Client: My target is integration host factor subunit beta from a Marinimicrobia bacterium: MKKKNYTKKEIAKQVADRLDLTTSKSYDVVTETFNVMREMMSKDRGITRIELRNFGTFSVKPAKAKPRARNPRTNEEVYVPPHRKSHFKPGKLLKSSLRKPL

The starting design is a 79-residue minibinder: SRRRLSNLSPREFAKVLRLFFSLFFDEGDEATREARRAAADRYSRAKSSGESADAIGRLATSFIDAAFSFASSSSSSDS

Co-folded model of the target and the binder:
């Protein structure tokens, strides 16, 4: 299976081409977009969702404490306090594309 | 950071807004198109009136934030 790694710079280059922006301006737009998204996902302690039409939904949910987890290096019992986890659910268009056979 | 989006021309910012609004809303909805045009016009007026790069950048960022927030409200009302 081949690996293909895209970076934020590559995303910005393609956005620049589609919107007829310089790559530098596009990079700033993309960067600010993800800054806003990160702030939204971080600032609320409850459940947060960012729904992107025709792409998918980012969510943040509380995760329960793990009072009897283990450190895999030392095999010692550790306490993992309550925290938050993120999740991405693909929308219909993306999900259909990913169901195509390899 | 605060000046990041101030380098866009009004036309370029309008293109960016069109992209963002398409991620959240039905492009056929007239209220959505009017909101997008109003945001683009406000940005254009800020540039024409000589507002600082920092103020213009904050304004642009506030429209991105508003688009995400407005989409959450619209999703609730569509159910």
């Amino acid at each position: 299976m081949k690996k293909k790694n895209y970076t934020k710079k590559e995303i910005a280059k393609q956005v620049a081409d589609r919107l007829d922006l310089t790559t530098s301006k596009s990079y700033d737009v993309v960067t600010e977009t993800f800054n806003v998204m990160r702030e939204m996902m971080s600032k609320d302690r409850g459940i947060t969702r960012i729904e992107l039409r025709n792409f998918g939904t980012f969510s943040v949910k509380p995760a329960k404490a793990k009072p009897r987890a283990r450190n895999p290096r030392t095999n010692e019992e550790v306490y993992v306090p309550p925290h938050r986890k993120s999740h991405f659910k693909p929308g219909k268009l993306l999900k259909s594309s990913l169901r195509k056979p390899l | 950071s605060r000046r990041r989006l101030s380098n866009l021309s009004p036309r370029e910012f309008a293109k960016v807004l069109r992209l963002f609004f398409s991620l959240f809303f039905d492009e056929g909805d007239e209220a959505t198109r009017e909101a997008r045009r109003a945001a683009a016009d406000r940005y254009s007026r800020a540039k024409s009136s000589g507002e600082s790069a920092d103020a213009i950048g904050r304004l642009a960022t506030s429209f991105i934030d508003a688009a995400f927030s407005f989409a959450s409200s619209s999703s609730s009302s569509d159910s």

How does it sit?

Consultant: All structures and outcomes here are computed, not measured, and may be mistaken. The binder's first helix lies against target K25, D28, V29 and E32. Its second runs from target L19 past T33 to L52 and R53. Its fourth sets F68 against a hydrophobic patch of target V36, M37, M40 and I50.

Client: Is E12->W favourable for binding?

Consultant: No, it is predicted to be strongly unfavourable. Binder E12 rests against target L21 and forms a salt bridge with target K25. The mutant has no reliable pose, plausibly because tryptophan adds bulk and removes that charge pair.

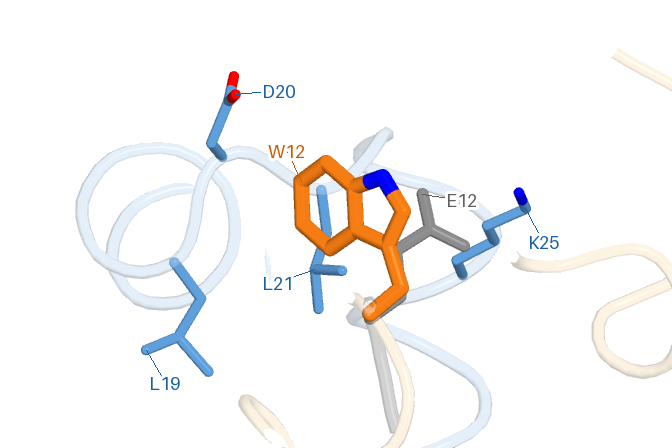
E12->W overlaid on the earlier pose, with the old side chain gray, the new orange, and target L19, D20, L21 and K25 blue. Here and below, any dashes link polar atoms that lie close in one sampled model; a bond that most other predictions lack is treated as absent in the text.

Client: Would F20->L + F68->M + F70->T + S75->A strengthen the grip?

Consultant: No, the predicted grip is far weaker, with no dependable placement. Binder F20 originally touches target V29 and T33, and F68 covers the hydrophobic patch, while F70 and S75 make no lasting contact. No single mutation can be blamed.

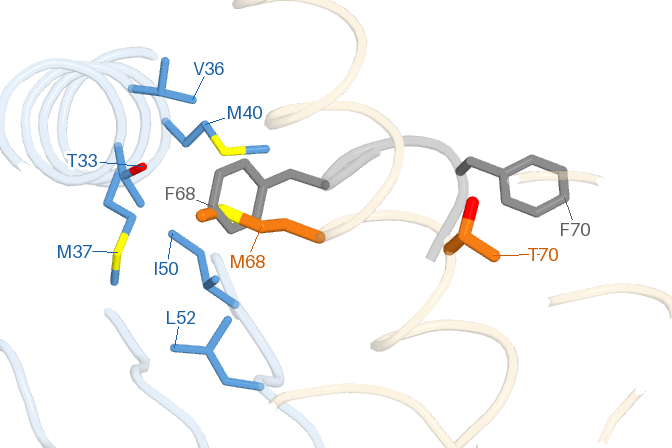
F68->M and F70->T, with target T33, V36, M37, M40, I50 and L52.

Client: Should I expect R4->Y + F24->K + T61->K to boost binding?

Consultant: No, expect a steep decline. Binder R4 and T61 originally make a salt bridge and a hydrogen bond, respectively, to target E32, while F24 leans on target L52. Disturbing both areas may explain why the mutant finds no clear pose.

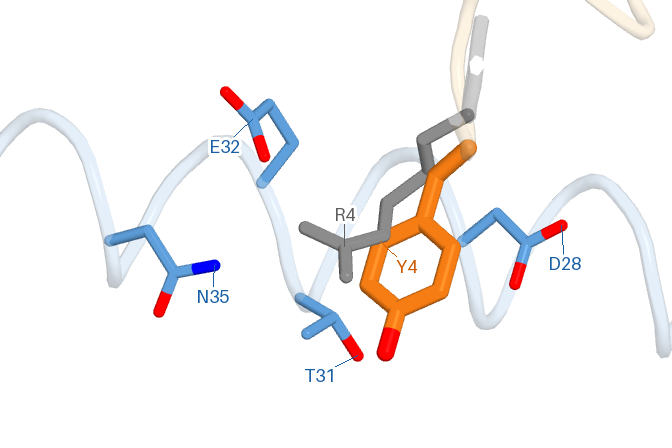
R4->Y, with target D28, T31, E32 and N35.

Client: Is L23->W + F24->W + D26->Q worth pursuing?

Consultant: No, it is predicted to bind far worse, and its placement is uncertain. Binder L23 shares a backbone hydrogen bond with target R53, which D26 only grazes. Two adjacent tryptophans may crowd that close approach.

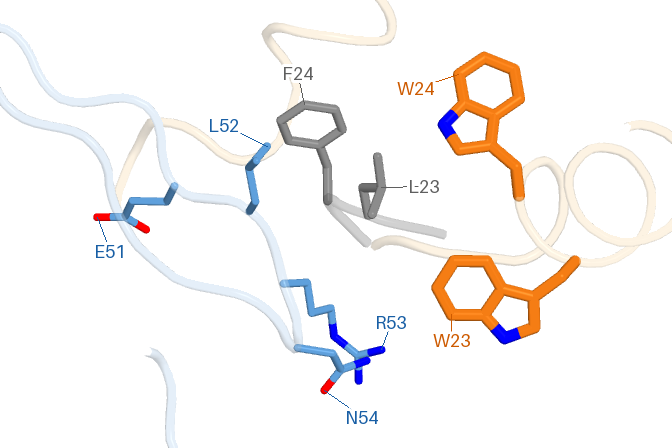
L23->W and F24->W overlaid on the earlier pose, with target E51 through N54.

Client: Does F20->N give the target a stronger partner?

Consultant: No, a much weaker one is predicted, without a convincing pose. Polar asparagine probably substitutes poorly for the binder's ring against target V29 and T33.

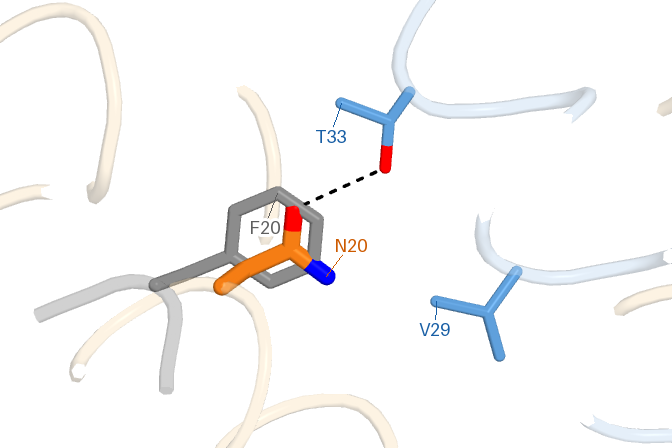
F20->N, with target V29 and T33.

Client: What happens with N7->R + F25->N + D26->P + D65->A?

Consultant: Predicted binding increases, and this mutant replaces the start as the running best. Binder N7 has a backbone hydrogen bond to target K25, whereas R7 hydrogen-bonds to target S24 and pairs with acidic target D28. Binder R4 switches its salt bridge from target E32 to D28, and I64 leaves target V36. The other three positions touch only lightly, so arginine is a plausible but unproven contributor.

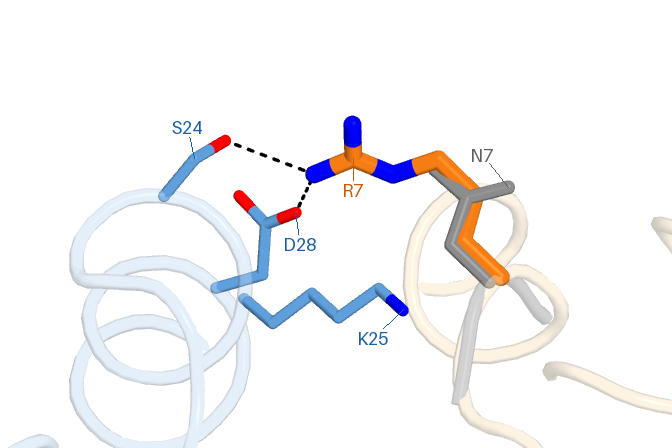
N7->R, with target S24, K25 and D28.

Client: Is F20->Q + N25->F + E34->R favourable?

Consultant: No, the prediction is unfavourable. Binder Q20 trades packing against target V29 and T33 for a hydrogen bond to T33, perhaps a poor exchange. Binder position 25 still grazes target R53, and 34 stays outside the interface.

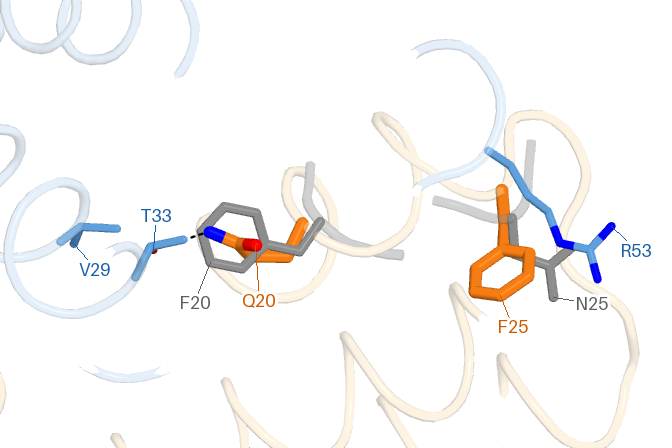
F20->Q and N25->F, with target V29, T33 and R53.

Client: Would K15->M + P26->L + E27->V + A71->E tighten the grip?

Consultant: No, the modelled grip weakens greatly, leaving no trustworthy pose. Binder K15 hydrogen-bonds to the backbone of target L19, and E27 forms a salt bridge with target R53. Nonpolar side chains can do neither, and the new E71 might repel target E51.

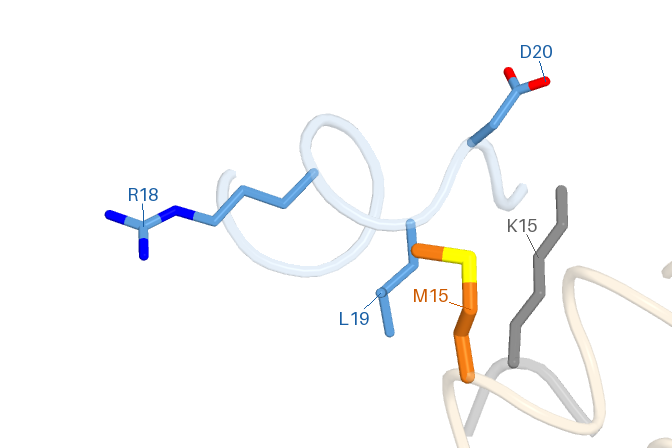
K15->M, with target R18, L19 and D20.

Client: Should T61->N + I64->Y + A71->S + S74->H boost binding?

Consultant: No, expect a decline. On the binder's fourth helix, Y64 gains hydrogen bonds to target T33 and the V29 backbone, and S71 gains one to the target E51 backbone. However, N61 loses threonine's hydrogen bond to target E32, which may outweigh those gains.

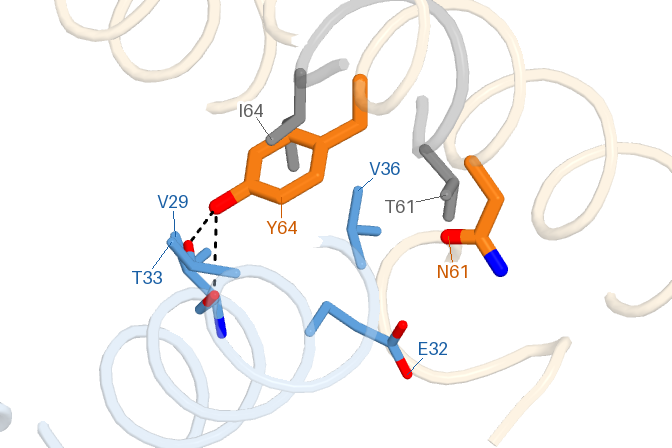
I64->Y and T61->N, with target V29, E32, T33 and V36.

Client: Is V16->I + F24->D + I64->T + F68->V worth taking further?

Consultant: No, computed binding is far worse, with no settled placement. Binder V16 normally meets target V29, F24 meets target L52, and F68 spans the hydrophobic patch. Aspartate likely suits that leucine poorly, and valine may be too short for the patch.

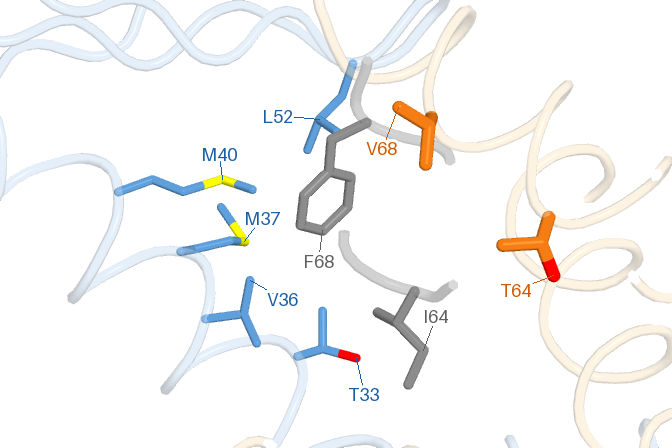
F68->V and I64->T, with target T33, V36, M37, M40 and L52.

Client: Does N25->V + T61->S + S79->Q make a stronger partner than the running best?

Consultant: Yes, a stronger one is predicted, and all three mutations carry forward. Binder S61 keeps a hydroxyl and the hydrogen bond to target E32, V25 only brushes target R53, and Q79 makes no lasting contact. Binder F68 adds contact with target T33, but the contacts do not clearly explain the gain.

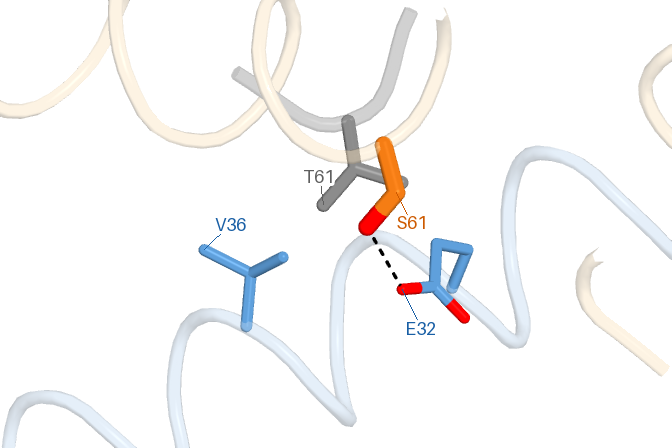
T61->S, with target E32 and V36.

Client: What does R2->K + F24->Q + F68->W do to binding?

Consultant: Predicted binding decreases sharply. Binder K2 loses arginine's salt bridge to target E32, and Q24 exchanges packing on target E51 and L52 for a hydrogen bond to the E51 backbone. Binder W68 loses target V36, M37, M40 and I50, suggesting the larger ring fits poorly.

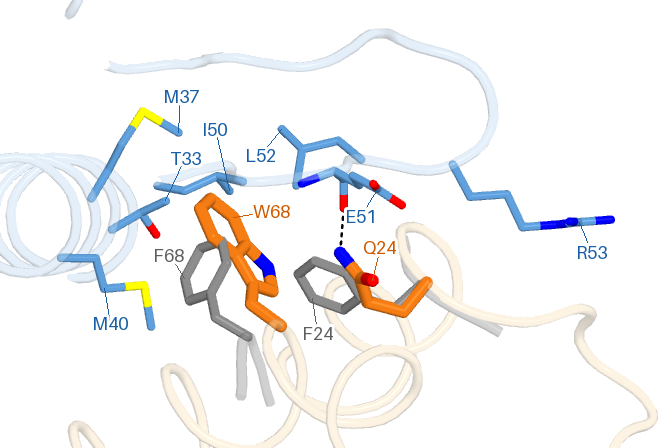
F68->W and F24->Q, with target T33, M37, M40 and I50 through R53.

Client: Is F20->L favourable on its own?

Consultant: Yes, it is predicted to be favourable and becomes the running best. Binder L20 loses the ring's contact with target V29 and only skims T33. Binder I64 and R2 now rest against target E32, though R2 loses its salt bridge. Given the asparagine and glutamine mutants, I infer that position 20 prefers a nonpolar side chain but needs no ring. The earlier mutant containing leucine may have suffered from its other mutations.

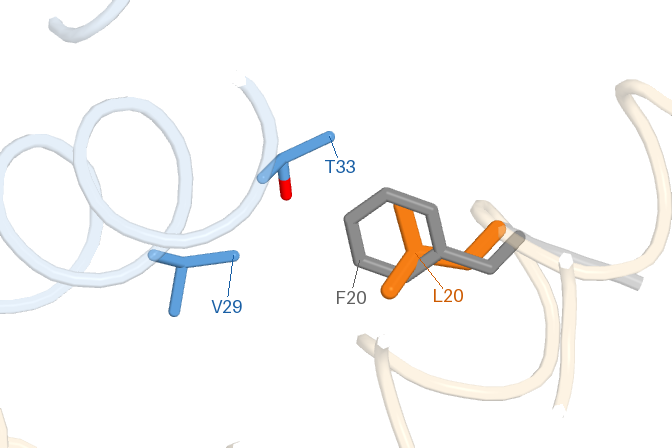
F20->L, with target V29 and T33.

Client: Would R7->I + K15->Y + L23->F + A65->M strengthen the grip?

Consultant: No, it is expected to weaken greatly, and no reliable pose emerges. Isoleucine cannot reproduce binder R7's polar links to target S24 and D28. The other mutations may disturb contacts with target L19, R53 and V36, respectively.

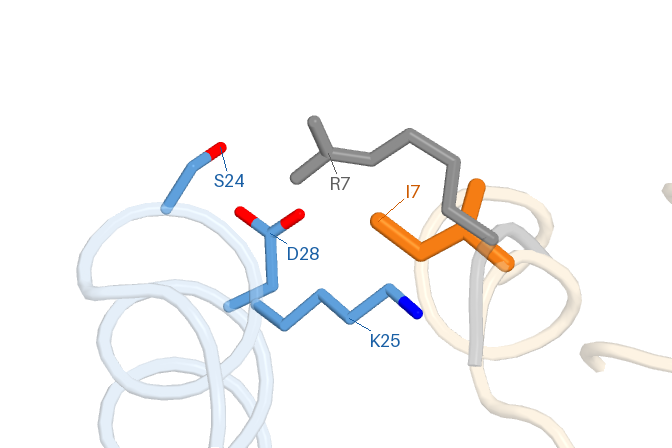
R7->I, with target S24, K25 and D28.

Client: Should I expect a boost from S72->R?

Consultant: No, expect about the same binding, so the running best stands. Neither side chain at this position on the binder's fourth helix keeps contact with the target.

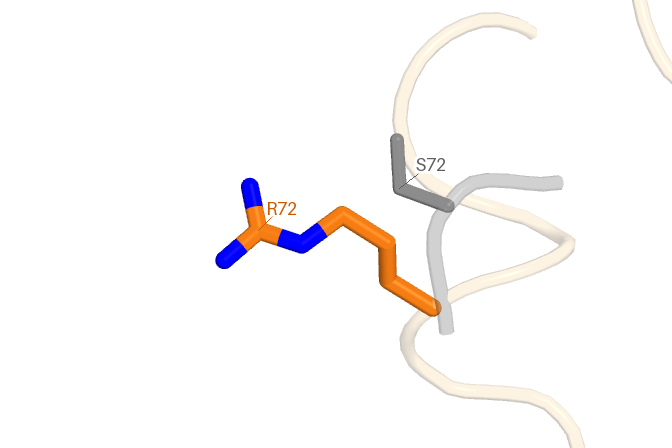
S72->R, with no target residue close enough to draw.

Client: Is R7->N + P26->D + S61->T worth pursuing?

Consultant: No, restoring these starting residues gives worse predicted binding. Binder positions 7 and 4 lose their salt bridges to target D28, and D26 loses proline's contact with target R53, while T61 keeps its bond to target E32. Gains elsewhere apparently do not compensate.

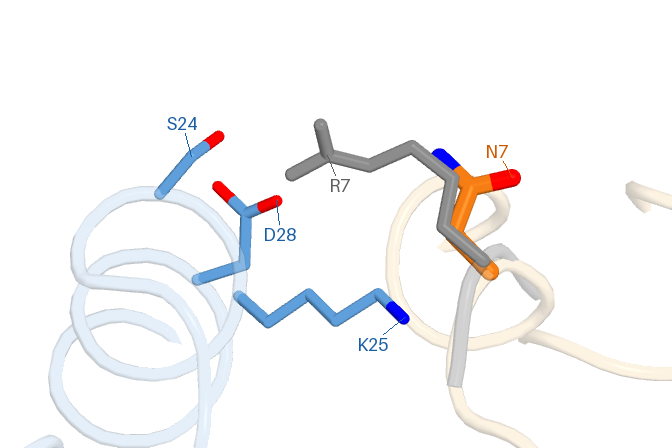
R7->N, with target S24, K25 and D28.

Client: Which design is best overall?

Consultant: It carries N7->R + F20->L + F25->V + D26->P + T61->S + D65->A + S79->Q. It has a confidently modelled interface and is predicted to bind far better than the start.

Its sequence is: SRRRLSRLSPREFAKVLRLLFSLFVPEGDEATREARRAAADRYSRAKSSGESADAIGRLASSFIAAAFSFASSSSSSDQ

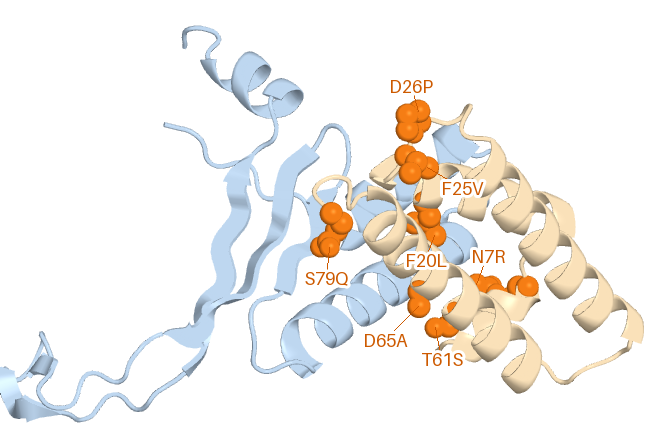
The final complex, with the target pale blue, the binder pale orange, and side chains that differ from the start as orange spheres.

Client: What does this target want from a binder?

Consultant: The predictions favour hydrophobic packing flanked by matched polar contacts. For packing, they favour binder F68 on target V36, M37, M40 and I50, binder F24 on target L52, and binder L5 and V16 on target V29, with leucine at binder position 20.

For polar contacts, they favour binder R4 and R7 beside target D28, binder E12 beside target K25, and a small hydroxyl side chain at binder position 61 for target E32. They also retain hydrogen bonds from binder K15 and L23 to the target backbone at L19 and R53.

They disfavour tryptophan at binder position 12, polar residues at 20, replacing either phenylalanine at 24 or 68, and making the charged contacts nonpolar. Of these positions, only 12 and 20 are changed alone, so the other preferences are less certain.